# Minibinder design against a Halococcus Gyd domain protein

Target, a Gyd domain protein from Halococcus (possibly one domain of it): MQTWLSLVEADGAEFQDLQELASLWGDINLEVEELDAEMIDTYALLGRFDFLLVFEAPDRDTVFELSLAAERHGLDMTTMEGVPIEHFGHLIDE

Starting design, an 88-residue minibinder: SVIKRLQKIAENIRGVKNVKSLIKLIKEAIEVAKKYGIDSILEEGKKVLKRAEEIAKDPSKETKKSLNQLINWIRGVIGIYIKYKLRQ

Predicted complex (target, then binder):
């Protein structure tokens, strides 16, 4: 399982779409569960992005599928893999 | 205030260790939503509650993964409303 971080941006009017945004959030959580991923934590953000997701997934294909599902629901995910900072020590073990 | 009450519920949700305790807090959030007419929390909270109750009926489905998924789902529902109110 790899750790992934996604900056998520919802497209649409904020106060008029509040119930829709909550429903889209539910859709993401269900997709994470169905795709054998695990939601670790969530953060509300100010500015351009609406929230940050921290999740675990088994591979990049799972992350790609989640991003495609989110796009279908009108959410834009900018996703990056996170590794523990001490992991970089393995790069010198040749 | 309603924001402070919802903030406390979400804070308590983050610390739960089992689905049974989570169900109590989800129900509390739903009751606040009913009282103050917060449809986003009421409607999505009912979906979270339904899933949590299904997991509670089958202990083999209660895992760290399924608990965390429910926790983050309901925290996000509450947080979206709070963010919305702060931007008004």
């Amino acid at each position: 399982m790899q750790t992934w971080l996604s900056l998520v941006e919802a497209d649409g009017a904020e106060f008029q779409d509040l119930q829709e945004l909550a429903s889209l959030w539910g859709d993401i959580n269900l997709e994470v569960e169905e795709l054998d991923a695990e939601m670790i934590d969530t953060y509300a953000l100010l500015g351009r992005f609406d929230f940050l997701l921290v999740f675990e997934a088994p591979d990049r294909d799972t992350v790609f599928e989640l991003s495609l599902a989110a796009e279908r629901h009108g959410l834009d995910m900018t996703t990056m893999e996170g590794v523990p900072i001490e992991h970089f020590g393995h790069l010198i073990d040749e | 205030s309603v924001i402070k009450r919802l903030q406390k519920i979400a804070e308590n949700i983050r610390g739960v260790k089992n689905v049974k305790s989570l169900i109590k807090l989800i129900k509390e959030a739903i009751e606040v939503a009913k009282k103050y007419g917060i449809d986003s929390i009421l409607e999505e909270g009912k979906k979270v509650l339904k899933r949590a109750e299904e997991i509670a009926k089958d202990p083999s489905k209660e895992t760290k993964k399924s608990l965390n998924q429910l926790i983050n789902w309901i925290r996000g529902v509450i947080g979206i409303y709070i963010k919305y109110k702060l931007r008004q």

The site combined a helical face of the target, from Leu18 to Glu33, with a strand running through Glu38, Met39, Ile40, Asp41 and Thr42, and with Asp50 and Phe51 nearby. The binder met it mainly through helix 4, supported by helix 3. All structures and binding effects described here were computed, and none was measured.

## The target's helical face

Step 1, Y84H, left predicted binding unchanged. The binder's Tyr84 had rested against target Phe15 and Leu18, and the smaller histidine reached only Leu18. The Phe15 contact seemed dispensable, and the starting design was kept.

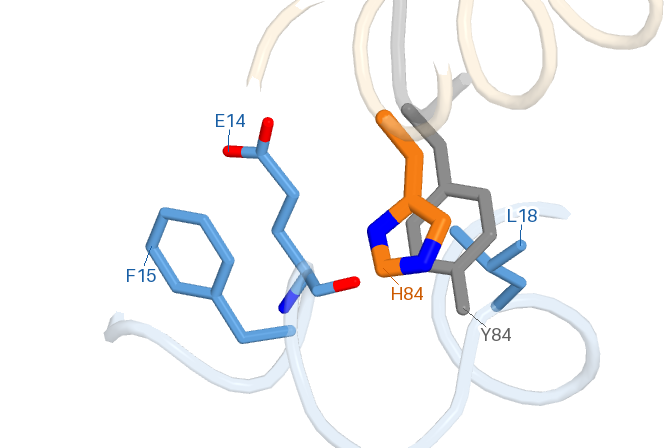
Y84H beside target Phe15 and Leu18, with the old side chain in gray, the new one in orange and target residues in blue. Dashes in these pictures mark polar contacts in a single prediction; the text follows the consensus of the predictions, so the two can differ.

R51Y, in step 2, also ranked level with the start and was not kept. Binder position 51 traded a salt bridge with target Glu33 for a nonpolar contact with target Leu30, while the bridge from binder Lys65 to target Asp36 disappeared. Gains and losses may have cancelled.

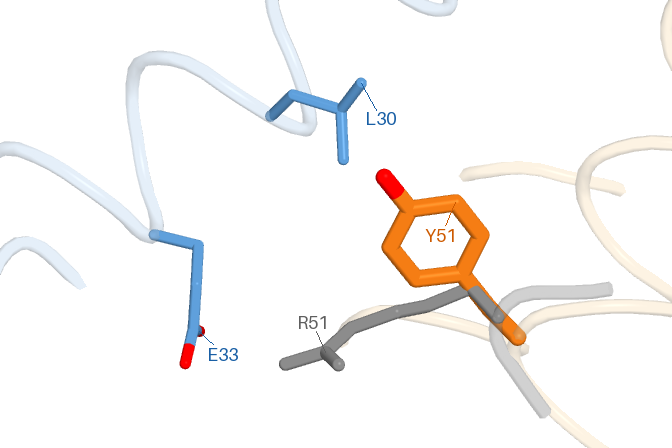
R51Y with target Leu30 and Glu33.

## The strand edge and the Asp50–Phe51 patch

Step 3 made the substitution Q69N, which ranked higher and became the best design so far. The binder's Gln69 had faced the target helix, hydrogen bonding to the Asn29 backbone and touching Glu33. Asparagine, one methylene shorter, bonded instead to the backbone of target Ala37 and Met39. An amide can both donate and accept hydrogen bonds, so it probably suited the exposed backbone at this strand edge.

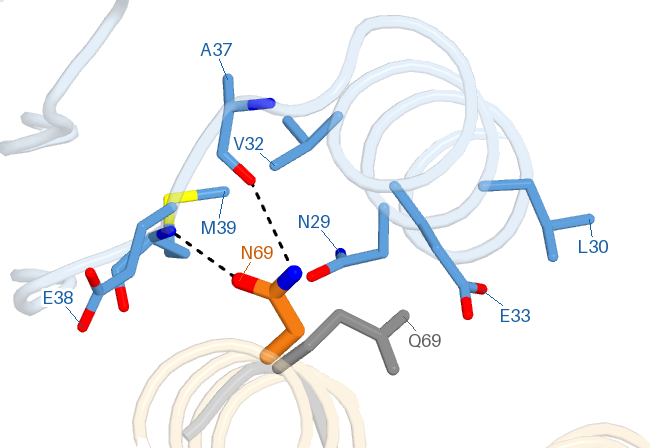
Q69N among target Asn29, Glu33, Ala37 and Met39.

Step 4 paired G76V with K83V and brought a large predicted loss. The binder's Gly76 had only grazed target Trp25, whereas valine pressed against Trp25 and Thr42. Binder Lys83 had formed a salt bridge with target Asp50 and hydrogen bonds to the Leu45 and Asp50 backbone; its replacement merely brushed Ala44. Crowding at 76 or the uncompensated loss at 83 could have been responsible, and both substitutions were dropped.

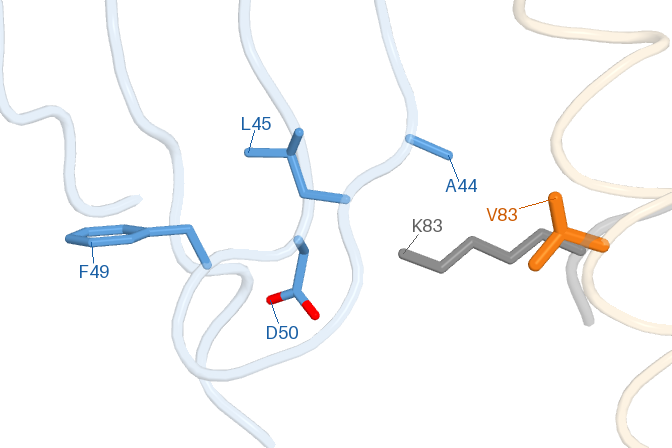
K83V near target Ala44, Leu45 and Asp50.

With V77L and K83L in step 5, predicted affinity was higher, and both joined Q69N in the best design so far. On the binder, Val77 had scarcely reached target Trp25, while Leu77 settled against target Ala22. Leu83 gave up the lysine's polar bonds but met the ring of target Phe51, and binder Arg87 took over the bridge to target Asp50. Adding hydrophobic contact while keeping that acid paired plausibly helped, though neither substitution was tested alone.

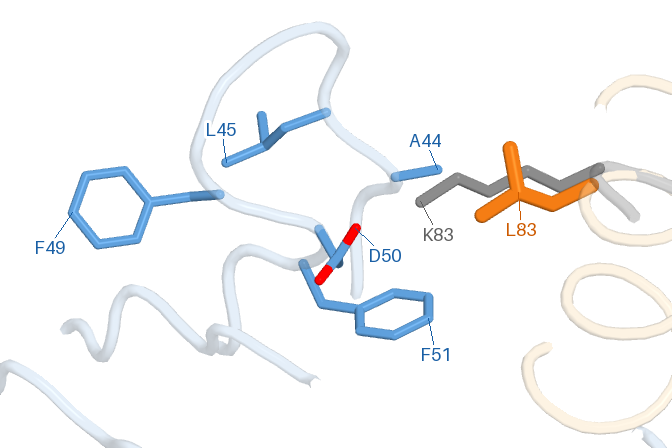
K83L with target Leu45, Asp50 and Phe51.

## The acidic residues Asp41 and Glu33

R75H ranked worse in step 6 and was discarded. The binder's Arg75 had formed a salt bridge with target Asp41. Histidine, shorter and mostly neutral, made no lasting contact with the target, which likely accounted for the drop.

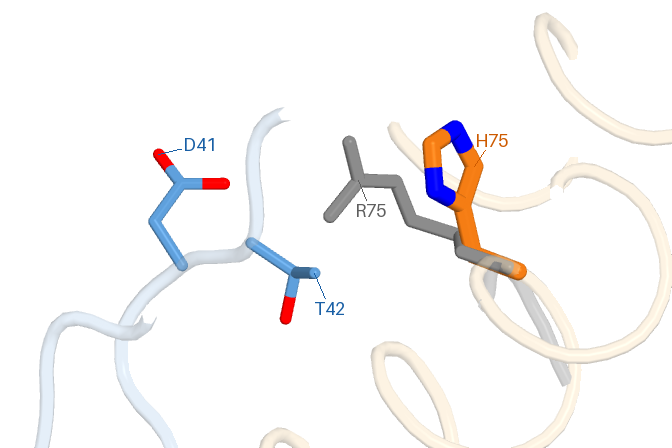
R75H beside target Asp41 and Thr42.

Step 7 combined R14D and R51E; predicted binding was sharply reduced, and neither was kept. The binder's Arg14 and Arg51 had paired with target Asp41 and Glu33, respectively, and both acidic replacements lost contact. Since tyrosine had been tolerated at 51, the cause may have been the missing Arg14 bridge or repulsion from an already acidic surface.

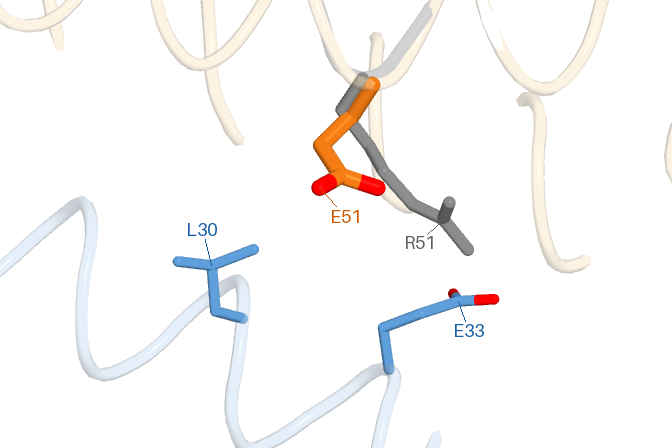
R51E near target Leu30 and Glu33.

## The strand and the Asp36 loop

In step 8, E43I with N72Q made no difference to the ranking and was set aside. Binder position 43 only skimmed target Gln19 with either side chain. The binder's Asn72 had hydrogen bonded to the backbone of target Met39 and Ile40. Glutamine kept the Ile40 bond and lay along Met39 to Asp41, so a longer amide appeared acceptable.

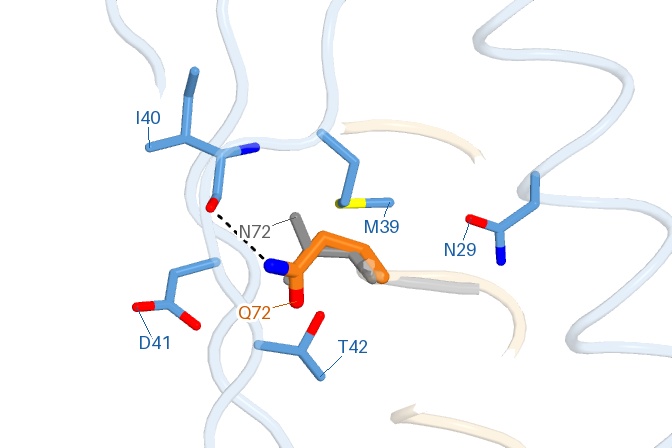
N72Q along target Met39, Ile40, Asp41 and Thr42.

G45A and N72H together gave a predicted loss in step 9 and were dropped. Binder position 45 had no stable target contact before or after. His72 made the same contacts as the glutamine had, so these did not explain the result. The rigid ring may have fitted less well, or alanine may have disturbed the binder's own packing.

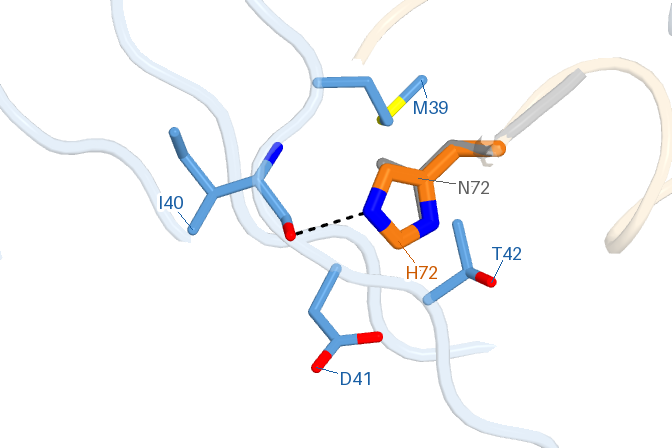
N72H against target Met39, Ile40, Asp41 and Thr42.

Predicted affinity held steady with K65R in step 10, so the binder retained Lys65. Both side chains formed a salt bridge with target Asp36 and lay against Ala37 and Glu38, suggesting that either long, positive residue served.

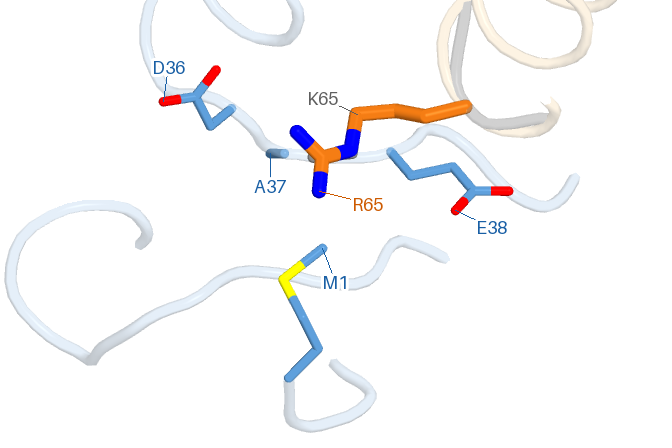
K65R with target Asp36, Ala37 and Glu38.

Step 11 tried E43I and K65R together, ranked about the same, and was not adopted. Binder Arg65 again preserved the bridge to target Asp36, and binder Ile43 stayed at the fringe of target Gln19.

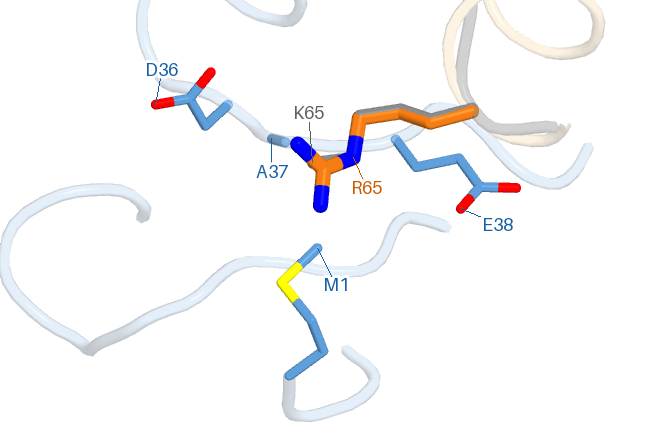
K65R, from the pair with E43I, beside target Asp36, Ala37 and Glu38.

Step 12, R75K, ranked lower, and arginine stayed. The binder's Lys75 still bridged to target Asp41, so charge alone was evidently not enough. Further along helix 4, Leu83 lost target Phe51 and Arg87 lost target Asp50. Arginine's longer reach and broad guanidinium group may have held the helix in a better position.

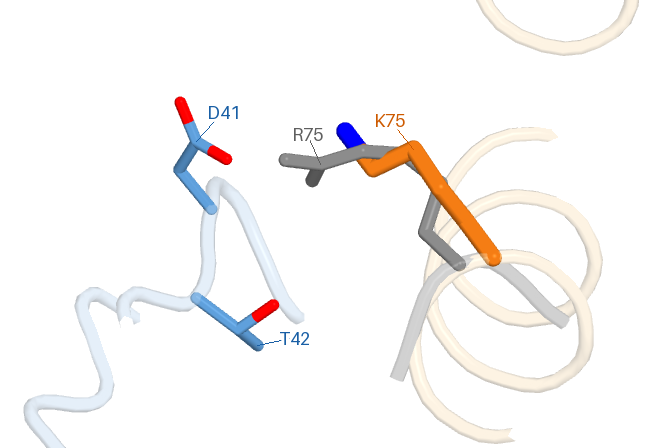
R75K next to target Asp41 and Thr42.

## Along the helix and the strand

E43I alone, in step 13, left predicted binding where it was and was not carried forward. Like the glutamate, the isoleucine had only marginal contact with target Gln19. Binder Glu44 gained a hydrogen bond to that residue, while binder Leu83 slipped off target Phe51 with no net cost.

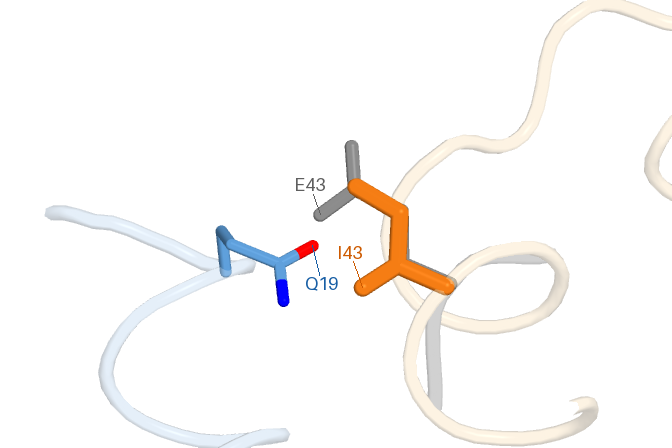
E43I near target Gln19.

Predicted affinity fell with N72S in step 14, which was discarded. The binder's serine kept the bond to the target Met39 backbone and gained a backbone hydrogen bond with target Trp25, but lost the asparagine's contacts with Ile40 and Thr42. It was probably too small to cover this stretch of strand.

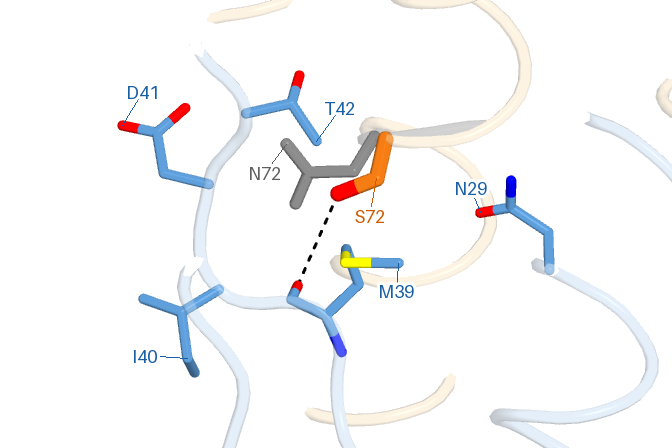
N72S with target Met39, Ile40 and Thr42.

Step 15 introduced L77Q with no predicted gain or loss, and the binder kept Leu77. Glutamine preserved the leucine's contact with target Ala22, hydrogen bonded to its backbone and also reached target Trp25, although binder Arg87 lost its bridge to target Asp50. Position 77 apparently did not have to be hydrophobic.

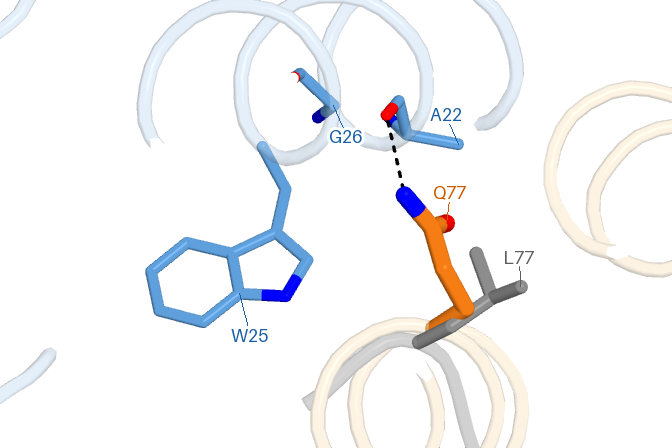
L77Q beside target Ala22, Trp25 and Gly26.

N72K ranked far worse in step 16 and was dropped. The binder's lysine bonded to the target Ile40 backbone but no longer to Met39. Glutamine had done likewise without penalty, so the wider disruption was the likelier cause: binder Arg75, Leu83 and Arg87 lost target Asp41, Phe51 and Asp50, respectively. A long, charged side chain near Arg75 may have displaced the helix.

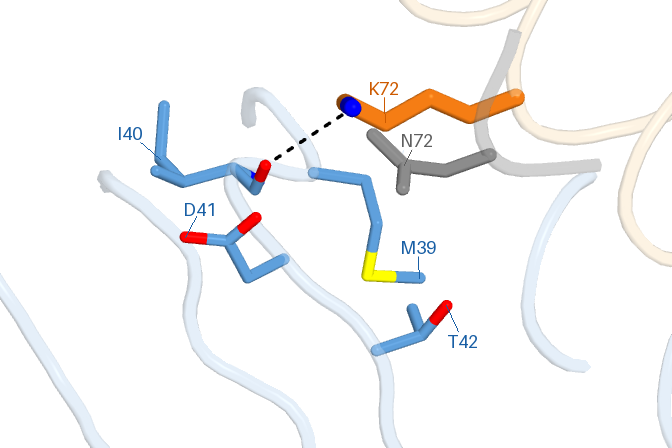
N72K along target Met39, Ile40 and Asp41.

In step 17, N68Y reduced predicted binding and was not kept. The binder's Asn68 had both touched and hydrogen bonded to target Glu38. Tyrosine kept the contact without the bond, suggesting that the small polar group mattered more than added bulk.

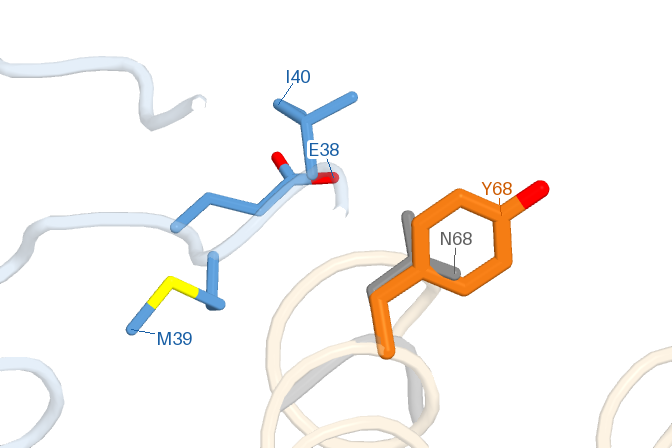
N68Y near target Glu38, Met39 and Ile40.

## The complex and the target's preferences

The best design overall came from step 5 and carried Q69N, V77L and K83L. It ranked far higher than the start, with a confidently predicted interface.

Final design: SVIKRLQKIAENIRGVKNVKSLIKLIKEAIEVAKKYGIDSILEEGKKVLKRAEEIAKDPSKETKKSLNNLINWIRGLIGIYILYKLRQ

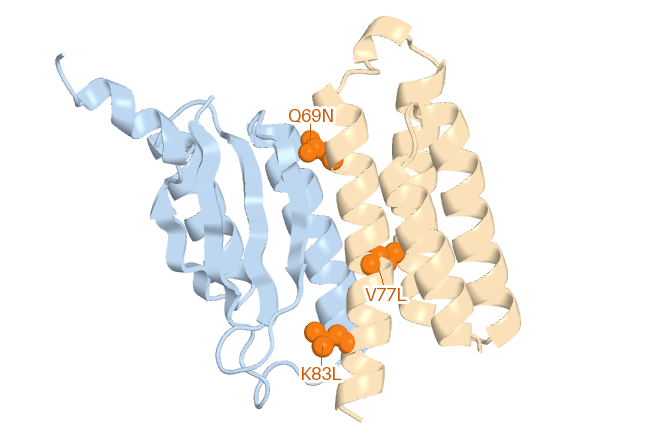
The whole final complex, with the target in pale blue, the binder in pale orange and the side chains that differ from the start as orange spheres.

Along the target's strand, the predictions favored small amides on binder helix 4: Asn68 for Glu38, Asn69 for the Ala37 and Met39 backbone, and Asn72 for the Met39 and Ile40 backbone. Glutamine was tolerated at 72, whereas serine, lysine and the design containing histidine ranked lower. Tyrosine was disfavored at 68.

Opposite the target's acids, the predictions favored positive charge. Asp41 was paired with binder Arg14 and Arg75, and neither histidine nor lysine could stand in at 75. Asp36 accepted lysine or arginine at binder position 65. Introducing acids at 14 and 51 together was strongly disfavored.

The modelled nonpolar contacts came from binder Trp73, Ile80 and Tyr81 on the target helix, none of which was varied, and from the favored pair of Leu77 at target Ala22 and Leu83 at target Phe51, with binder Arg87 covering Asp50. The predictions argued against valines at 76 and 83 together, while binder positions 43, 77 and 84 each tolerated the alternative tried against the residue finally kept.